Designing a minibinder for a phosphomevalonate dehydratase small subunit-like protein

The target is an archaeal protein containing a phosphomevalonate dehydratase small subunit-like domain, and the binder is a 91-residue miniprotein. All structures and outcomes here come from computation rather than experiment.

Target sequence: MGLGRVLVGGAGRGRPLVLDSPISPLGDIDPERGTLRGTGEELRGRLLMFPYAVGSSVGSYVLYSIASRGLAPAAVLVRRADPMLVSGCALGGIPLAELGDAYDGAKSVLSGCGLARFSASVGGGLELACEGSS

Starting binder sequence: QVVSIKDFFRVIDNLAKIIENMDDKDYSEEIFMITLSKFKEIVSNISISKEDAEEFKKTLYDFVEKNFPDSPEIVKEAKELIKLLDERVKQ

Here is the predicted structure of the unmutated complex.
């Protein structure tokens, strides 16, 4: 039995990138570089975790754009998924899980984790495991 | 950013799965409206064969009829997308 609700399926591995603040895809992501504007951190291949997205529906295009360039995270893990985030991840084929009450537990697994494995099944939930400590 | 016809079918397949696992009609409609708006933008900048355009239109029409038959706003937006697509087939 998996965690939360998977909105876009997929499986893989990646280094966690756990953020404590909401993300505005339009404001916070450089679509040409696939990086967070504030820190320069690369999104590509990361298990990106943040509580929820903010901003206009234009943000869905930013998510599509980084995916089209091969710069998307391996997965997006959130407490709550708004329609813009869902649309962007669906457009980009970016695995997306809405964790709700499971969010804090998953965050504990990923915090301090150097490499994590995930399996996200629509209808089956998210399976998540840390494969290596940081 | 140019969307291929393969990308369109992949996106429709993803949306079908999302909607099937969701019991919130307003949320599903909002997701699809955002996605339609992006498709309209993409279609305005492509050139497409008549054959691919017919497959696109059939797929879109069938999807809307199945999932949003009572959503006049979605039906209207889908018809606008089809009209734009037809303009991209003509030279």
């Amino acid at each position: 039995m998996g965690l939360g609700r998977v909105l876009v399926g997929g499986a893989g591995r990646g280094r966690p990138l756990v953020l404590d603040s909401p993300i505005s895809p339009l404001g916070d992501i450089d679509p040409e570089r696939g990086t967070l504007r504030g820190t320069g951190e690369e999104l590509r291949g990361r298990l990106l975790m943040f509580p929820y997205a903010v901003g206009s529906s234009v943000g869905s295009y930013v998510l599509y754009s980084i995916a089209s360039r091969g710069l998307a995270p391996a997965a997006v893990l959130v407490r709550r998924a708004d329609p813009m985030l869902v649309s962007g991840c669906a457009l980009g084929g970016i695995p997306l899980a809405e964790l709700g009450d499971a969010y804090d537990g998953a965050k504990s697994v990923l915090s301090g984790c150097g490499l994590a494995r995930f399996s996200a099944s629509v209808g089956g939930g998210l399976e998540l495991a840390c494969e290596g400590s940081s | 950013q140019v969307v291929s016809i393969k990308d369109f079918f992949r996106v429709i397949d993803n949306l079908a799965k999302i909607i099937e696992n969701m019991d919130d009609k307003d949320y599903s409609e909002e997701i699809f409206m955002i996605t339609l708006s992006k498709f309209k933008e993409i279609v305005s900048n492509i050139s497409i064969s008549k054959e691919d355009a017919e497959e696109f239109k059939k797929t879109l029409y069938d999807f809307v009829e199945k999932n949003f038959p009572d959503s006049p706003e979605i039906v209207k937006e889908a018809k606008e997308l089809i009209k734009l697509l037809d303009e991209r087939v003509k030279q």

The site centers on a target helix carrying P83, M84, V86, S87, A90 and L91, preceded by A81 and D82. On one side lies another helix, with S57, S60, Y61 and Y64. On the other are strand residues R5, L7 and V8 and a loop bearing V122. The binder covers this largely uncharged surface with its first two helices. Mutations always refer to the binder, and each variant is compared with the parent, the best design so far.

The first variant combines I18V, I31R and I34V, and the calculation strongly disfavors it. In the parent, binder I18 on helix 1 rests on target L7 and V86, while I31 and I34 on helix 2 flank target P83 and S87. The variant has no reliable pose. Trimming two hydrophobic side chains and charging a third plausibly undoes this packing, though no single mutation can be blamed.

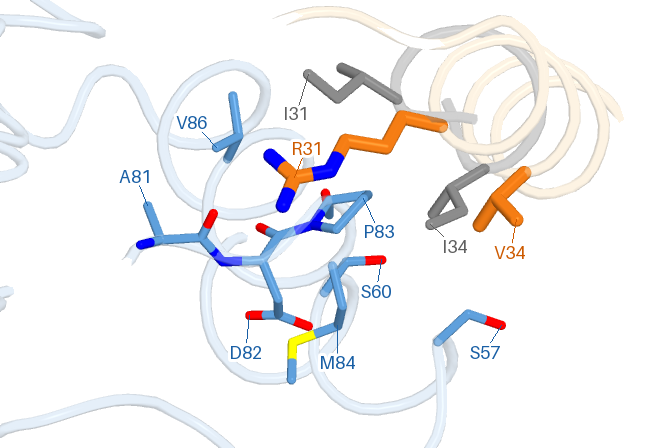
I34V and I31R laid onto the parent's pose near target S57, P83, M84 and V86, with old side chains gray, new ones orange and target residues blue. Here and below, any dashes link polar atoms that lie close in one sampled model; the text goes by what most predictions agree on, which may be fewer bonds.

Y27R, made alone, is also heavily disfavored. The parent's tyrosine, on helix 2, lies against target D82 and P83 and hydrogen bonds to the A81 backbone. With arginine, no dependable complex emerges. The nearby aspartate might seem to invite a positive charge, but a flexible chain probably cannot replace a ring packed against proline.

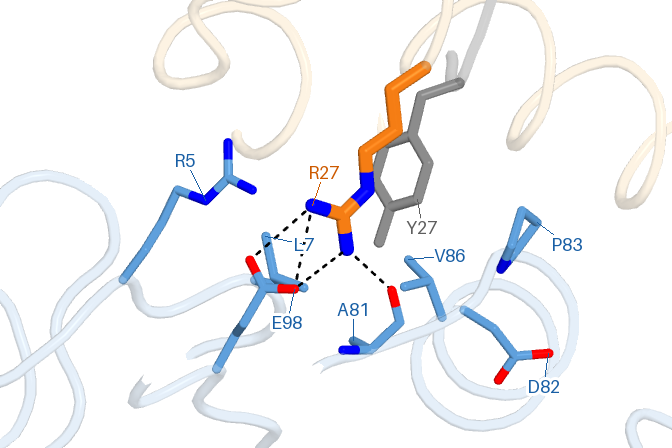
Y27R beside target A81, D82 and P83.

Q1L, I18V and Y27K together are disfavored by a wide margin, and the binder's placement becomes uncertain. Its terminal Q1 only grazes the target around Y61 and Y64, so the likelier causes are the shortened residue 18 and the loss of the ring at 27.

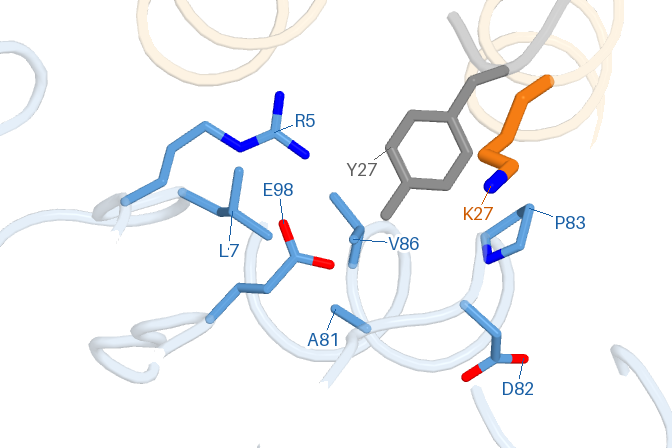
Y27K with target A81, D82, P83 and V86.

The calculation disfavors N21D, though less severely. Binder N21, on helix 1, packs against target V122, whereas the aspartate merely brushes target R5. Binder N14 also loses its hydrogen bond to the target A90 backbone. A carboxylate is presumably a poorer neighbor for valine, and no steady salt bridge compensates.

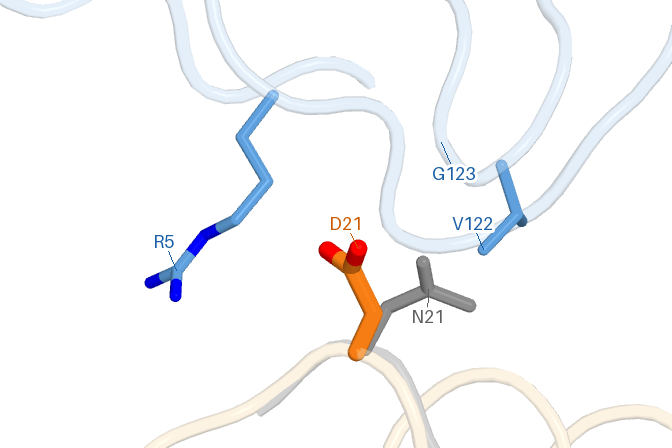
N21D near target R5, V122 and G123.

The combination of K17V, I31Y and K38L is strongly disfavored and yields no trustworthy pose. In the parent, binder K17 hardly reaches target V122, I31 sits on target P83, V86 and S87, and K38 leans on target L91. Tyrosine may be too bulky for the central position, but the three effects cannot be separated.

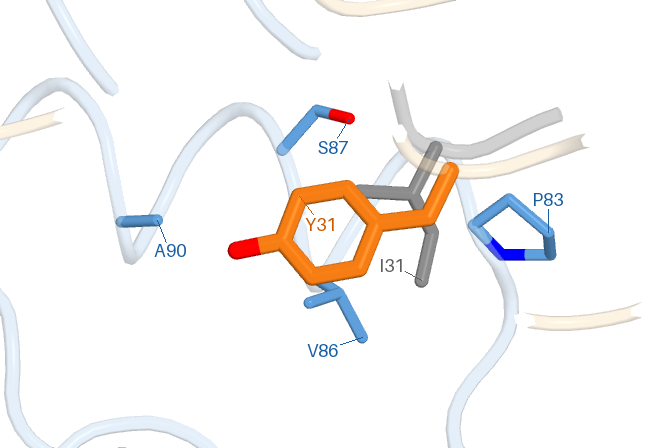
I31Y at target P83, V86, S87 and A90.

With T35Q, the calculation turns sharply against the design. Binder T35, on helix 2, both hydrogen bonds to target S87 and packs on L91. Glutamine leaves the binder without a settled pose. It too can form hydrogen bonds, so the likely problem is fit: threonine holds a hydroxyl and a methyl close to the backbone, where a longer side chain may lack room.

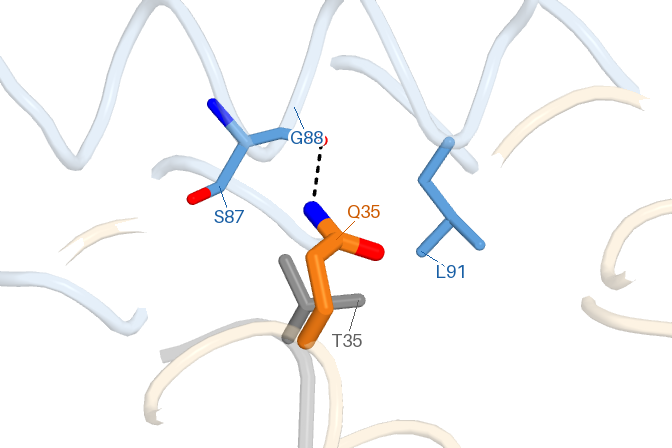
T35Q with target S87, G88 and L91.

Y27H is heavily disfavored, and again no convincing complex forms. Histidine keeps a ring at the position facing target D82 and P83, but a smaller and more polar one. Aromatic character alone appears insufficient here.

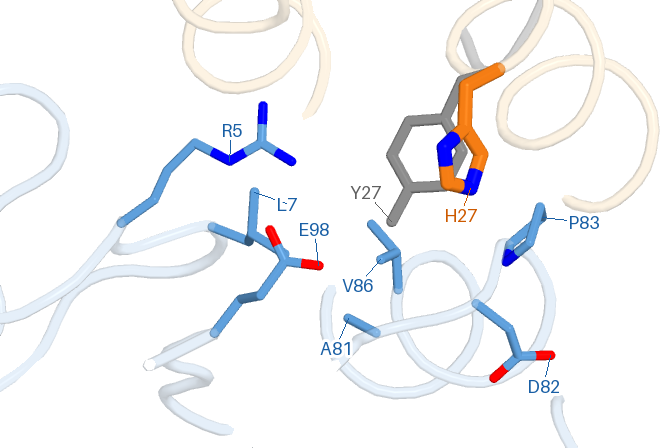
Y27H near target A81, D82 and P83.

R10Q is plainly disfavored. The parent's arginine reaches from helix 1 to hydrogen bond with the target L91 backbone, while glutamine makes no lasting contact. Binder I31 also slips off target S87. Backbone carbonyls are exposed at the end of a helix, and glutamine may be too short to reach them from here.

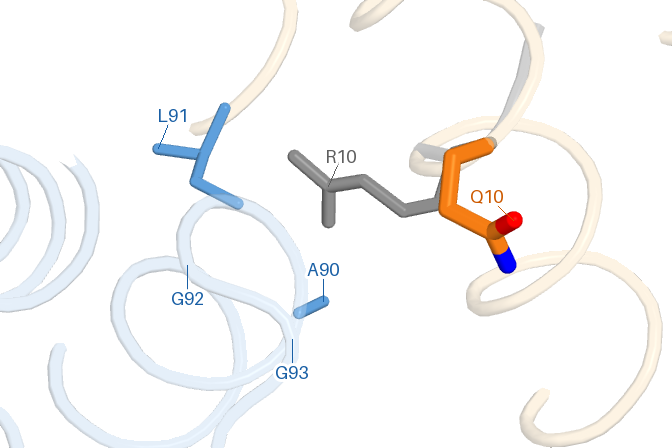
R10Q beside target A90, L91, G92 and G93.

The single mutation I31T is strongly disfavored. Yet threonine touches the same target residues as isoleucine: P83, V86 and S87. Elsewhere, binder Y27 gains a hydrogen bond to the target D82 backbone, and binder N14 loses its bond to A90. These modest shifts do not explain so large a drop.

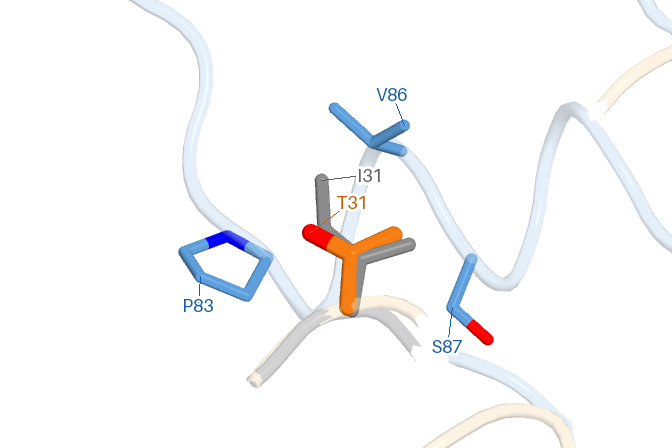
I31T against target P83, V86 and S87.

A variant carrying I18V, I31Y and T35N is disfavored by a large margin, with no reliable docking. It alters the binder's contact with target L7, its central packing on P83 and V86, and its hydrogen bond to S87 all at once, so the cause remains unresolved.

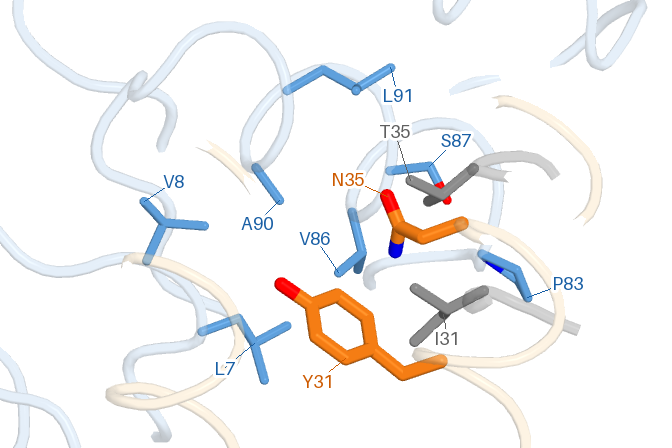
I31Y and T35N near target P83, V86, S87 and L91.

N14R is strongly favored by the calculation and becomes the new parent. Asparagine at this helix 1 position offers only a hydrogen bond to the target A90 backbone. Arginine keeps that bond and adds packing on A90 and G93. Its length probably lets it lie along the surface, while its positive charge suits the carbonyl-rich end of the target helix.

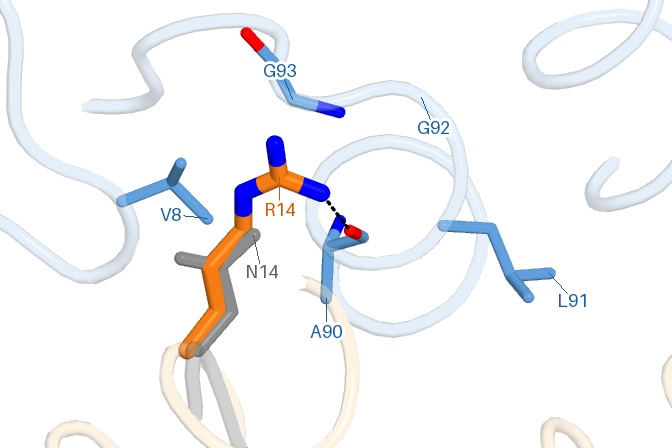
N14R with target A90, L91, G92 and G93.

On this parent, I31M, I34W and F39W leave the calculation essentially unmoved, and they are not kept. Binder M31 adds target S87 to its contacts with P83 and V86. W34 keeps target S57 and gains M84 but gives up P83 and S87, and W39 stays on target L91. Larger hydrophobic side chains seem to be accommodated, trading contacts without net benefit.

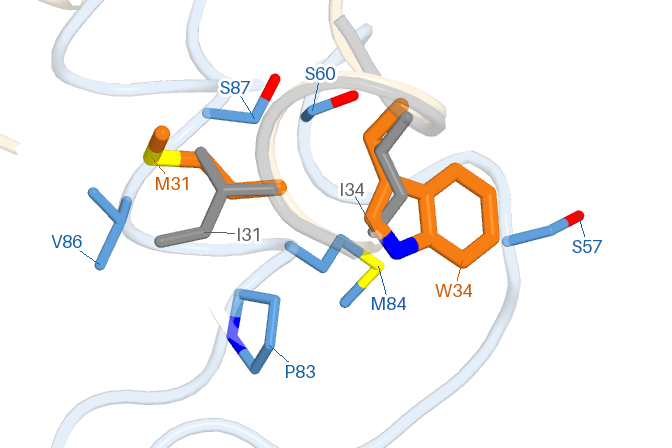
I34W and I31M among target S57, P83, M84, V86 and S87.

M22N is neither favored nor disfavored. The methionine, in the loop after helix 1, only skims target R5 and L7, while asparagine hydrogen bonds to R5. An exposed bond like this competes with water, which may be why it earns nothing. The parent stands.

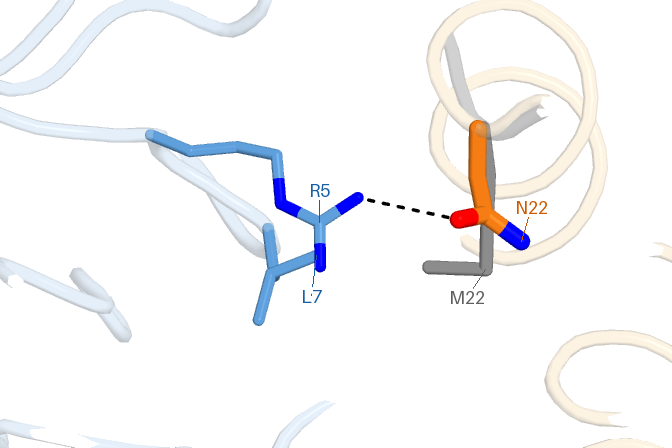
M22N beside target R5 and L7.

The calculation strongly disfavors I34K. The parent's isoleucine sits between the two target helices, touching S57, P83 and S87, and lysine leaves no credible pose. Since tryptophan is tolerated here in combination, the trouble is more likely a charge buried on an uncharged patch than side-chain size.

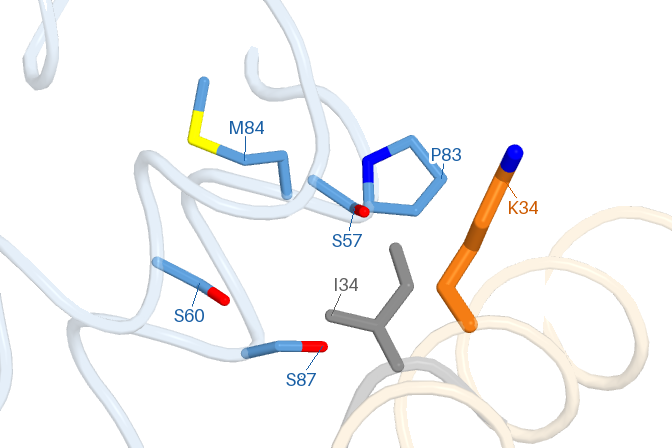
I34K near target S57, P83, M84 and S87.

Together, D7M, Y27F and F39M are clearly favored, and all three pass into the new parent. Binder D7, on helix 1, has no steady contact, but methionine there packs on target Y64. F27 retains the packing on target D82 and P83 while dropping tyrosine's hydrogen bonds to the A81 and D82 backbone, so the hydroxyl appears dispensable in this setting. M39 has less contact with target L91 than phenylalanine had, and binder K38 gains target S57. The new hydrophobic contact with Y64 is an appealing explanation, but no variant isolates it.

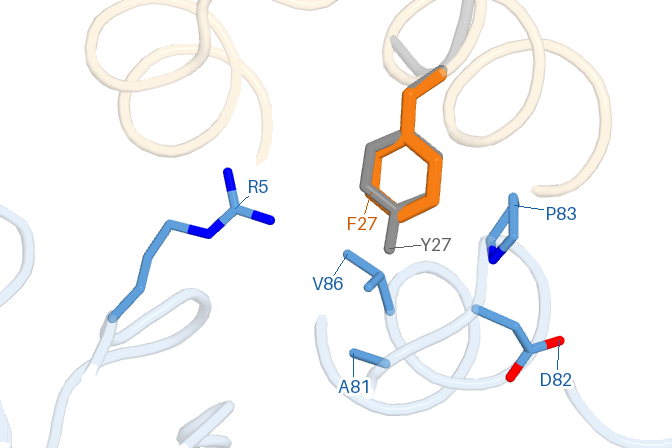
Y27F with target A81, D82, P83 and V86.

I31T, repeated on the current parent, makes no appreciable difference to the calculation and is not adopted. Threonine keeps target P83 and V86 and adds S87, while binder F27 picks up target A81. The same mutation is very costly in the starting design, so its effect depends on context. Perhaps the interface now has enough support elsewhere to absorb it.

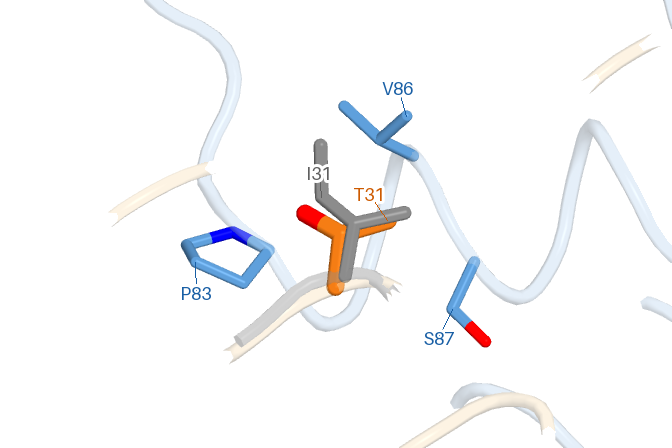
I31T next to target P83, V86 and S87.

L15M, K17E and I31T together come out level with the parent, which stays. Binder residue 15 remains only lightly in touch with target A90, E17 packs on target V122 more than lysine did, and T31 again adds target S87. Binder N21 and M22 also form hydrogen bonds with target V6 and R5, respectively. The extra contacts at this edge bring no net gain.

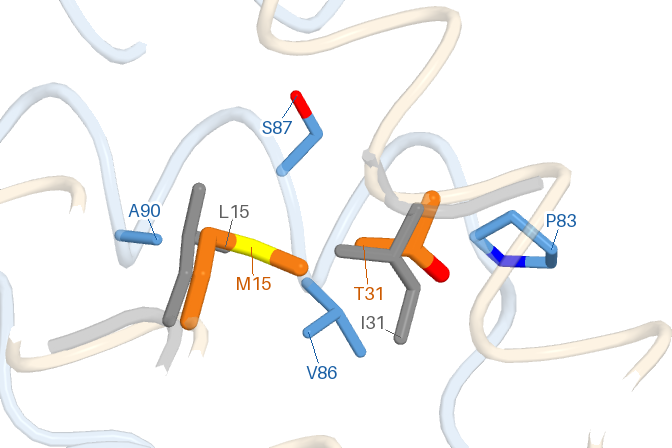
I31T and L15M near target P83, V86, S87 and A90.

The calculation is likewise indifferent to V3L, K17E and M22N. Near the binder's N-terminus, leucine turns a glancing contact with target Y64 into packing on Y64 and S68. Binder E17 again meets target V122, and N22 bonds to target R5. These rim contacts are probably too exposed to add much, and none is carried forward.

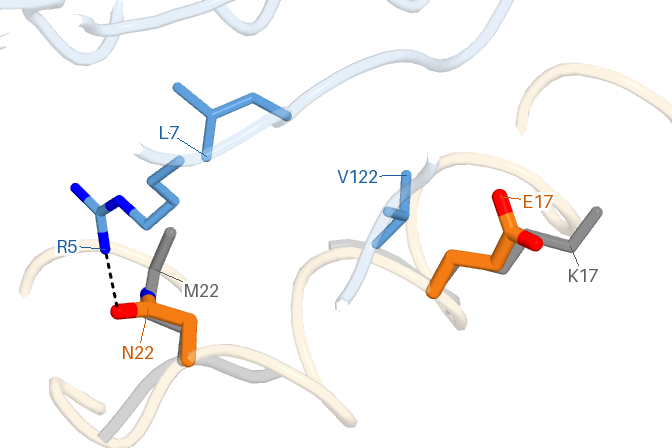
M22N and K17E with target R5, L7 and V122.

V11T, I18L and N21S, all on helix 1, are neither favored nor disfavored as a set. Binder T11 keeps target L91 and adds A90, L18 preserves the contact with target L7, and the shorter S21 largely withdraws from target V122. Small gains and losses may cancel, and the parent is retained.

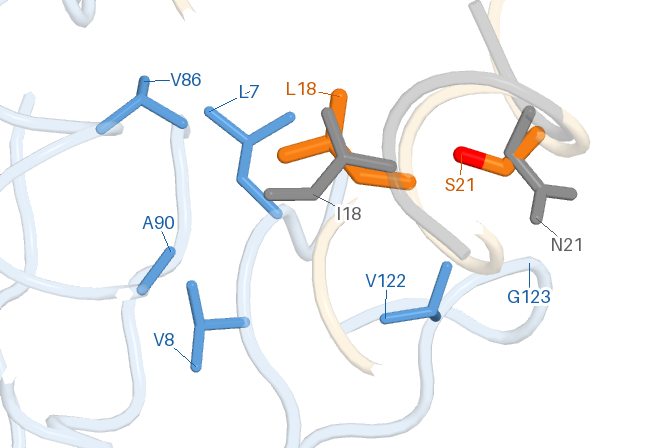
I18L and N21S near target L7, V8, V122 and G123.

The best design overall carries D7M, N14R, Y27F and F39M. The calculation strongly favors it over the start and models its interface with confidence.

Final binder sequence: QVVSIKMFFRVIDRLAKIIENMDDKDFSEEIFMITLSKMKEIVSNISISKEDAEEFKKTLYDFVEKNFPDSPEIVKEAKELIKLLDERVKQ

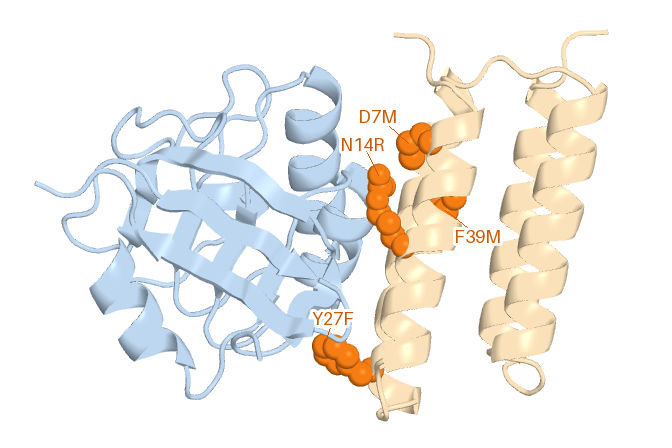
The final complex, with the target pale blue, the binder pale orange and the side chains that differ from the start as orange spheres.

For this target, the predictions favor close, mostly hydrophobic coverage of the helix running from P83 to L91. On binder helix 2, they prefer phenylalanine or tyrosine at 27 against target D82 and P83, uncharged packing residues at 31 and 34, and threonine at 35 for its hydrogen bond to target S87. Binder V11 and K38 complete the cover of target L91. On helix 1, arginine at 14, bonded to the target A90 backbone, is the clearest single gain, and arginine at 10 is preferred to glutamine, at least in the starting design. Isoleucine or leucine at 18 covers target L7, while M7 and I42 meet target Y64.

The predictions argue against arginine or histidine at 27, lysine at 34, glutamine at 35 and aspartate at 21. Valine at 18, lysine at 27, and arginine or tyrosine at 31 are suspect, though seen only in combinations, and threonine at 31 is tolerated only in the improved design. Extra rim contacts from positions 3, 17 and 22 bring no predicted gain in binding.